Researcher: The target is malonic semialdehyde reductase from Streptomyces aurantiogriseus, possibly just one domain of it: MLFVRTREGKERLVRHLDEGNRAKTLSAPAVAILAYDVDFHEQMPTVFPARGEMLRAAFADQTEKRESLAVYNSALQTGVFLLAVRAAGLAAGPMAGFDRAGVDGEFFSGTSWRSHLVVNIGHPGADPWFPRLPRVPVEDAIAYA

The starting design is a 63-residue minibinder: NIDEFLSFFSIQLLRFFKSVIKILREIFGDDDDEETEKIIEKAEKIFGGLSGEYYEEFKDLFE

How does it sit on the target?

Modeller: It has no reliably predicted placement. All structures and outcomes here are computed, not measured. Each mutant is built on and compared with the incumbent, the best design so far. Residues are the binder's unless I call them the target's.

Researcher: How do F9→Y and D30→K alter the interaction?

Modeller: The predicted interaction is enhanced, and both mutations carry forward. A defined pose appears: Y9 in helix 1 hydrogen-bonds to target N73, and loop residue K30 to the backbone of target A88. Either new donor might help position the binder.

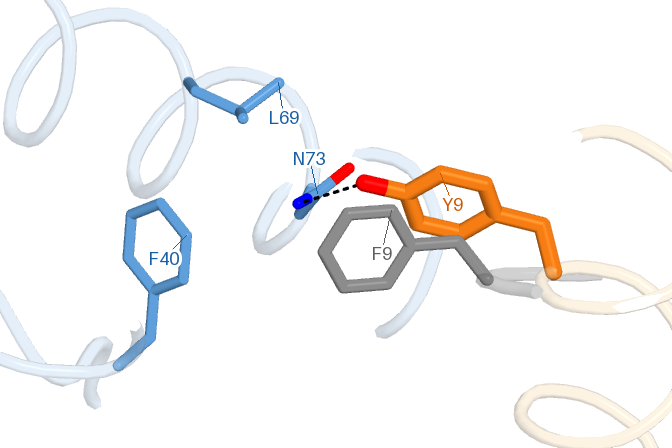
F9→Y beside target F40, L69 and N73, with the old side chain gray, the new one orange and target residues blue. Only one of the repeated predictions is pictured each time, with dashes for its possible hydrogen bonds; the text counts only contacts that most of the models share.

Researcher: How do F16→V and E53→L change affinity?

Modeller: They lower predicted affinity, so the incumbent stays. F16 in helix 1 lies against target M1, Q77, V80 and F81, while loop residue E53 has no lasting contact. The mutant's placement is uncertain, and neither mutation can be singled out.

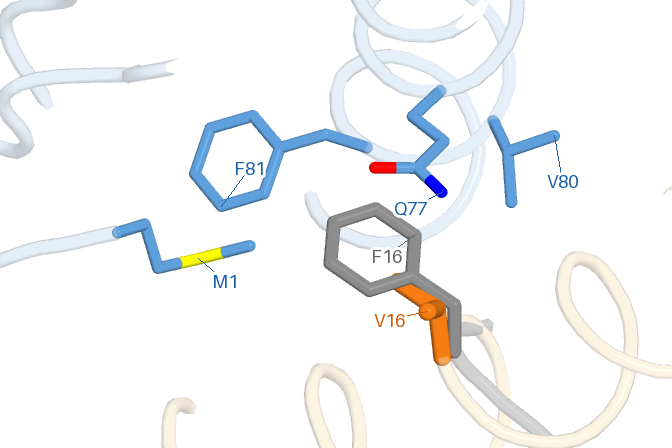
F16→V with target M1, Q77, V80 and F81.

Researcher: With N1→Q, I2→S, S7→V and V20→T, should we expect improvement?

Modeller: Yes, improvement is expected, and all four are kept. The first three positions stay off the target. T20 in helix 1, similar to valine in size, retains target F81 and A84 and adds target M1. I21 reaches target A88, and K30 replaces L24 against target L90. The benefit may come from this adjusted seating.

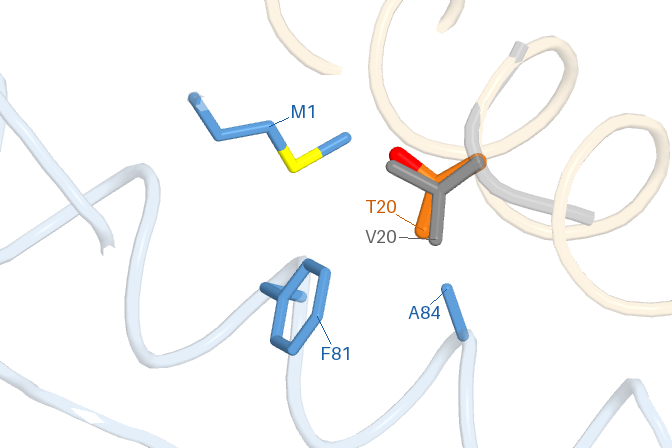
V20→T with target M1, F81 and A84.

Researcher: Would I23→W and F58→M strengthen the grip?

Modeller: No, the modelled grip weakens. The larger W23 in helix 1 keeps target F3 and reaches target M1, but T20 loses that same contact. In helix 3, M58 gives up the phenylalanine's contact with target F48, so an aromatic pairing may be lost for little return.

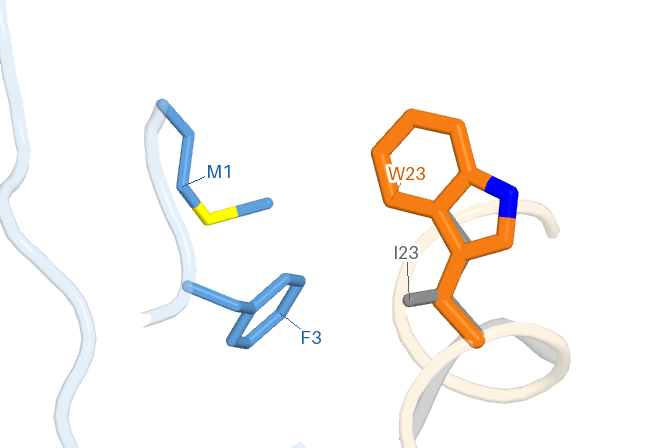
I23→W with target M1 and F3.

Researcher: What do Q12→Y, F17→W, F58→D and L61→I do to the interaction?

Modeller: The predicted interaction is diminished. F17 in helix 1 covers target V80, L83, A84 and A87, whereas W17 keeps only the first and the pose shifts, suggesting tryptophan is too bulky here. F16 loses most of its partners, and D58 and I61 are disengaged. New packing, including Y12 against target V47, does not compensate.

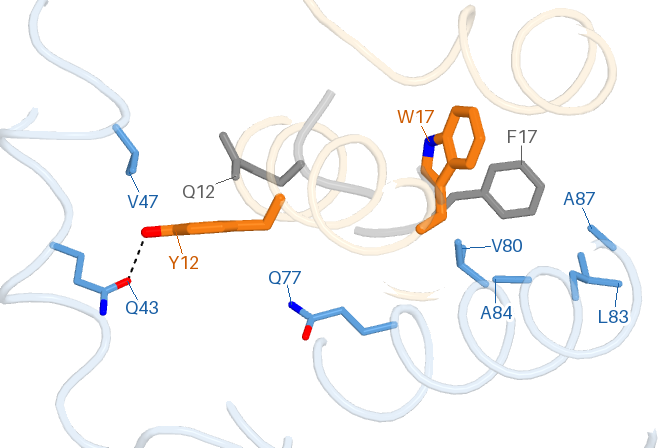
F17→W and Q12→Y with target V47, V80, L83, A84 and A87.

Researcher: How does affinity respond to E4→L, F8→Y, L13→P and F16→M?

Modeller: It is predicted to fall. All four lie in helix 1. Leucine cannot maintain E4's salt bridge to target R51, Y8 loses target F48, and M16 has no stable partner. P13 still meets target Q77 and V80, though proline may strain the helix.

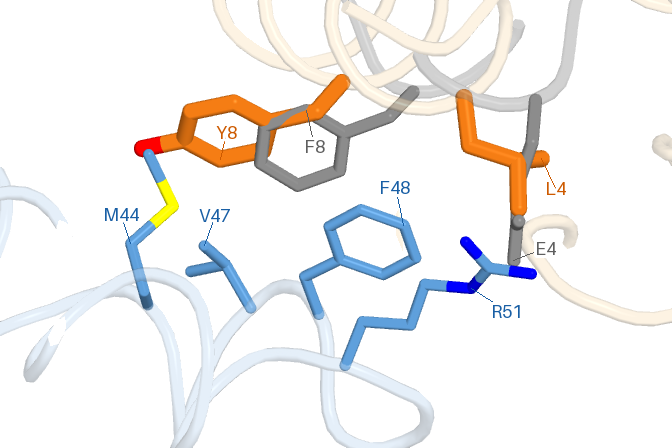
F8→Y and E4→L with target M44, V47, F48 and R51.

Researcher: Should E4→W, F16→A and F17→V improve the binder?

Modeller: No, expect a large decline. The mutant cannot be placed with confidence. Removing the charge that pairs with target R51 while shrinking both rings around target V80 plausibly leaves too little to anchor helix 1.

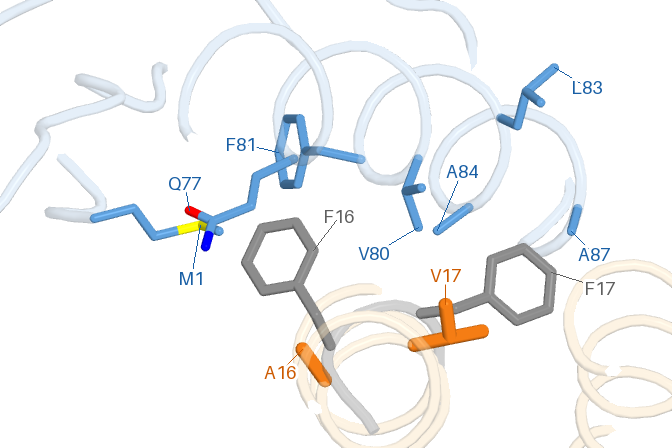
F17→V and F16→A with target Q77, V80, F81, L83 and A84.

Researcher: Would E4→V, F8→V and L13→E tighten the hold?

Modeller: No, they weaken it in the prediction. The salt bridge to target R51 disappears. F8 spans target M44, V47 and F48, but the shorter valine reaches only the last. E13 loses target Q77 and puts a charge against nonpolar target V80, probably a poor match.

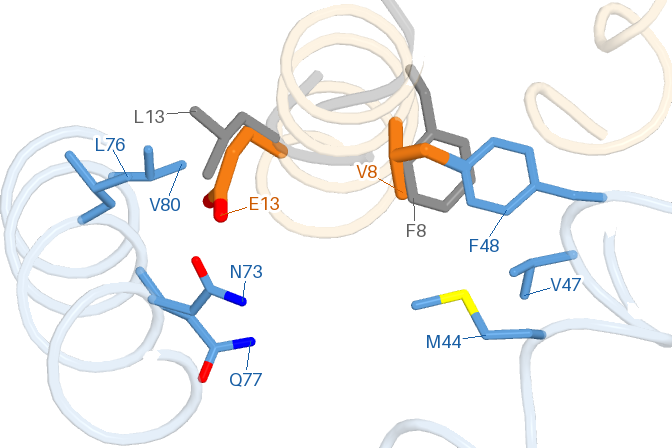
L13→E and F8→V with target M44, V47, F48, Q77 and V80.

Researcher: How do F5→M, F17→L, R25→N and K30→R affect the interaction?

Modeller: The computed interaction is diminished. In helix 1, M5 trades target L55 for target F48, L17 falls short of target A87, and N25 loses arginine's hydrogen bond to the backbone of target A88. R30 bonds to the target backbone at A88 and G89, apparently without offsetting the thinner packing.

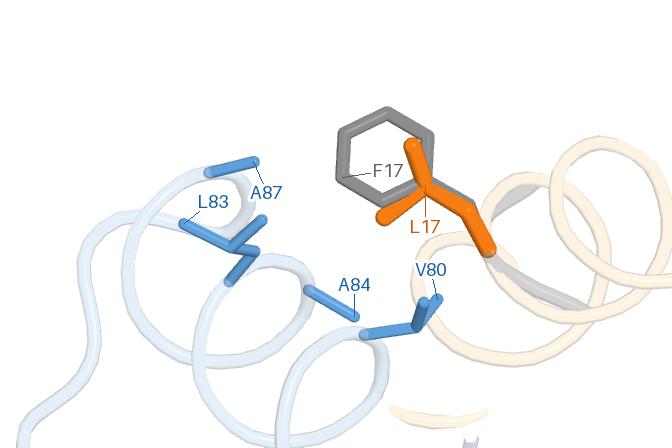
F17→L with target V80, L83, A84 and A87.

Researcher: What happens to affinity with Y9→L, F16→P, F28→W and E57→K?

Modeller: Predicted affinity drops sharply, and no dependable pose remains. F28, at the end of helix 1, nestles among target P29, A30, L90, I121, G122 and H123, where tryptophan may not fit. A mid-helix proline at 16, lacking a backbone hydrogen-bond donor, is another possible cause.

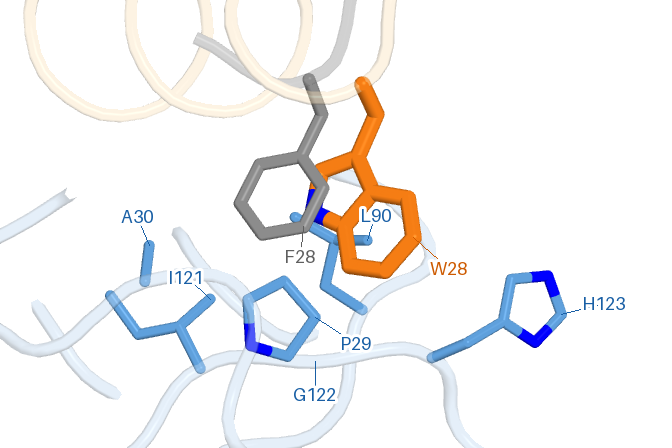
F28→W with target P29, A30, L90, I121, G122 and H123.

Researcher: If we introduce Q1→N, D3→R and G48→V, should the binder improve?

Modeller: Yes, improvement is expected, and this becomes the incumbent. The direct contacts explain little: N1 only grazes target R51, and R3 and V48 have no regular partner. Elsewhere, E57 in helix 3 gains target P49 and a hydrogen bond to the backbone of target A50. K30 exchanges packing against target L90 for a bond to the backbone of target G89.

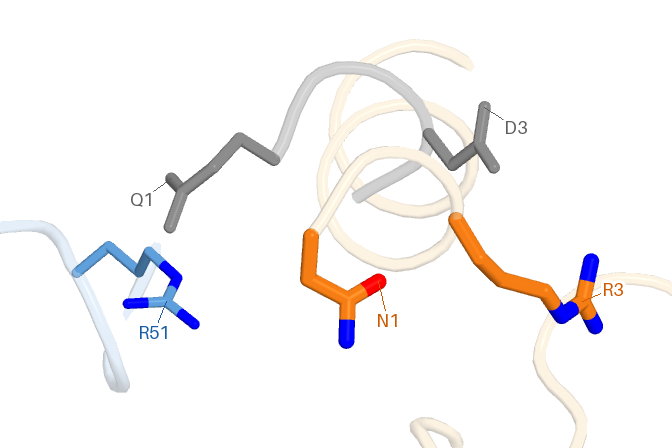
Q1→N and D3→R with target R51.

Researcher: How do Y9→K, F16→L, F17→V and L61→R alter the interaction?

Modeller: It is predicted to be greatly diminished. L16 loses target M1 and F81, V17 merely brushes target V80 and A84, and R61 in helix 3 abandons target V47. Hydrophobic coverage shrinks in several places at once, which probably explains the size of the drop.

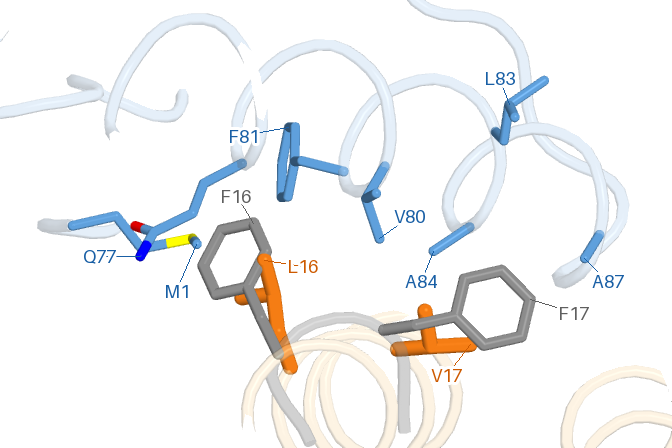
F16→L and F17→V with target M1, V80, F81, A84 and A87.

Researcher: How do E4→L and F28→S change affinity?

Modeller: They lower computed affinity. L4 still lies against target F48 and R51 but forms no salt bridge. Small, polar S28 retains only target L90 from the pocket that phenylalanine fills. Either loss could account for the result.

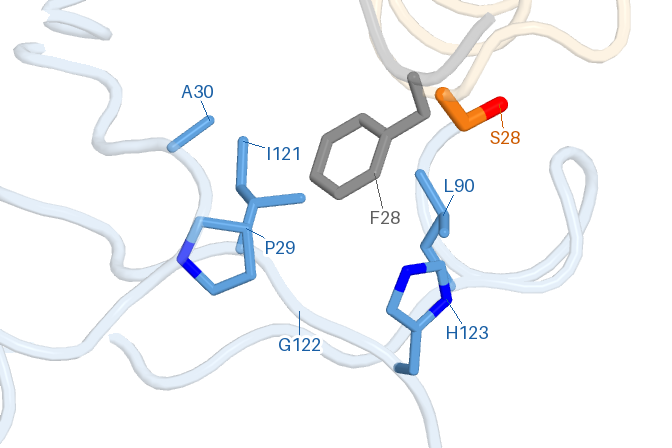
F28→S with target P29, A30, L90, I121, G122 and H123.

Researcher: Should we expect a gain from I23→F and L61→Y?

Modeller: No, expect a decline. F23 meets target F3 just as isoleucine does, while T20 loses target M1. Y61 replaces leucine's packing against target V47 with a hydrogen bond to its backbone. That may be a poor trade, since polar groups must shed water to pair up.

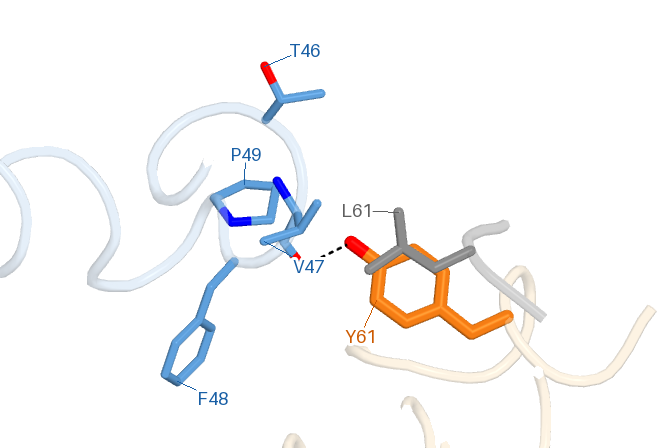
L61→Y with target T46, V47, F48 and P49.

Researcher: Would F5→L, F8→H, F16→L and I21→L strengthen the grip?

Modeller: No, the predicted grip weakens. L5 loses target R51 and L55, H8 loses target M44, and L16 loses target M1 and F81. H8 does bond to the backbone of target V47, and L21 adds target A88, but these gains seem too small to replace the phenylalanines' packing.

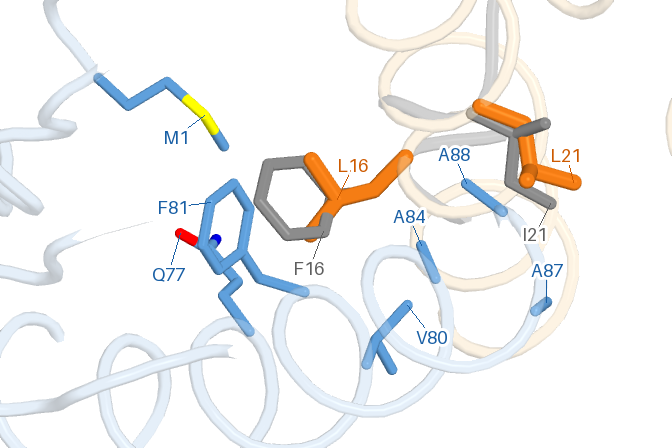
F16→L and I21→L with target M1, V80, F81, A84, A87 and A88.

Researcher: What do F8→V and E57→M do to the interaction?

Modeller: The modelled interaction is diminished. V8 again misses target M44 and V47. M57 loses glutamate's contacts with target F48, P49 and A50, including the backbone hydrogen bond, and F58 also leaves target F48. Helices 1 and 3 both appear to loosen around this patch.

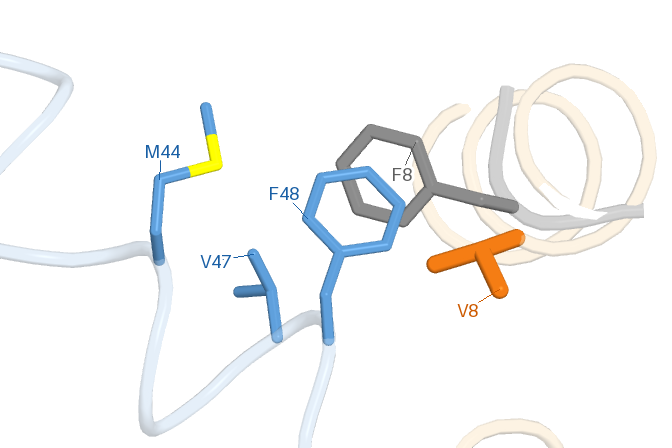
F8→V with target M44, V47 and F48.

Researcher: How does affinity change with F5→Y, F8→Y, F28→D and F58→P?

Modeller: It is predicted to fall steeply. Y5 and P58 come away from the target, and Y8 loses target M44. D28 hydrogen-bonds to target H123 but vacates the rest of a largely nonpolar pocket, which probably suits a carboxylate badly.

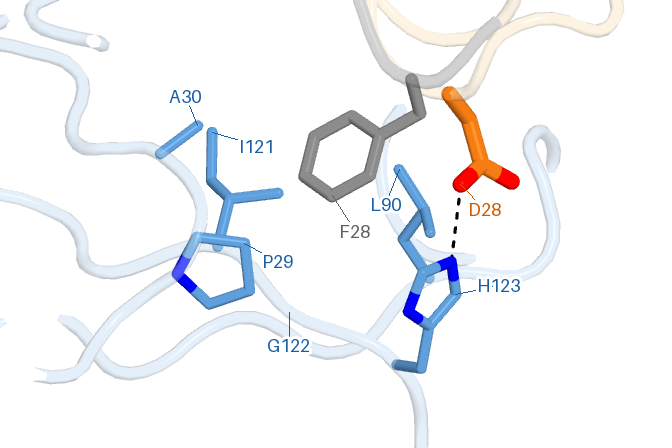
F28→D with target P29, A30, L90, I121, G122 and H123.

Researcher: Should E4→S, I21→E, F28→W and K30→R make a better binder?

Modeller: No, expect a large decline. Without a trustworthy pose, I can only reason from the incumbent. S4 removes the charge facing target R51, E21 puts a charge where isoleucine meets target A84 and A87, and W28 may crowd its pocket.

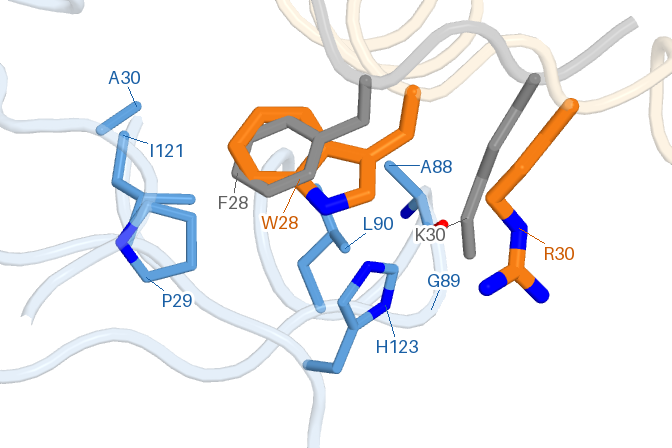
F28→W and K30→R with target P29, A88, G89, L90, I121 and H123.

Researcher: Would F16→V, I23→T, I40→L and E44→K strengthen the grip?

Modeller: Yes, predicted binding strengthens, and all four are kept. V16 retains target Q77, V80 and F81, T23 retains target F3, and L13 gains target Q77. L40 and K44 in helix 2 stay clear of the target. Several contacts vanish, including those to target M1, so contacts alone do not explain the gain. F16→V also appears in an earlier losing mutant, so the accompanying sequence evidently matters.

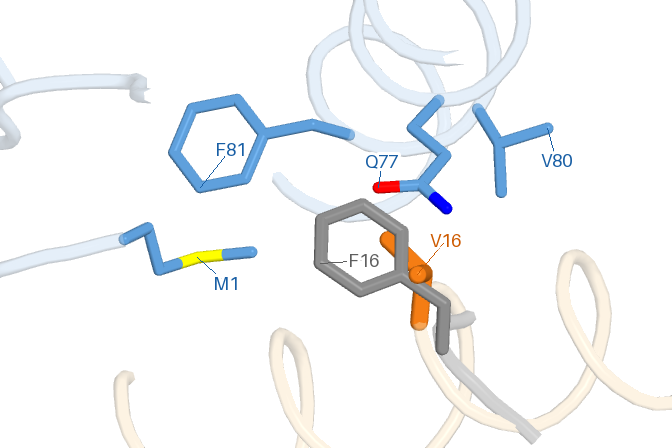
F16→V with target M1, Q77, V80 and F81.

Researcher: Which design is best overall?

Modeller: That last mutant, predicted to bind far better than the start and with a confident interface. Its net mutations are I2→S, D3→R, S7→V, F9→Y, F16→V, V20→T, I23→T, D30→K, I40→L, E44→K and G48→V.

Its sequence is: NSREFLVFYSIQLLRVFKSTIKTLREIFGKDDDEETEKILEKAKKIFVGLSGEYYEEFKDLFE

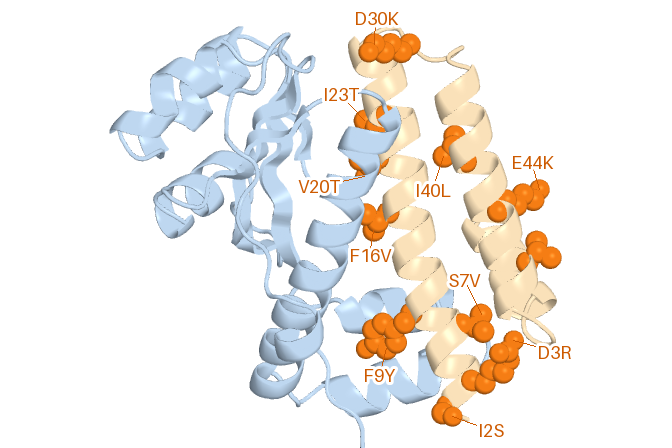
The final complex, with the target pale blue, the binder pale orange and side chains that differ from the start as orange spheres.

Researcher: What does this target want from a binder?

Modeller: The predictions favor a long, mostly hydrophobic helix face anchored at both ends. At one end, E4 forms a salt bridge with target R51, while F5 and F8 cover the patch around target F48. At the other, L24 and I27 meet target F3, and F28 fills the pocket by target L90 and I121. Between them, nonpolar L13, F17 and I21 follow the target helix from L76 to A87. Smaller side chains can serve nearby: valine at 16, and threonine at 20 and 23. Helix 3 adds E57's hydrogen bond to the backbone of target A50, with hydrophobic F58 and L61 against target V47 to P49.

The predictions disfavor mutants that remove the acid at 4 or 57, replace phenylalanine at 5, 8, 17, 28 or 58, enlarge 23, put charge at 13, 21 or 61, or place proline in a helix. A new hydrogen bond generally does not rescue lost packing. Every mutant combines several mutations, so these preferences for individual positions remain inferences.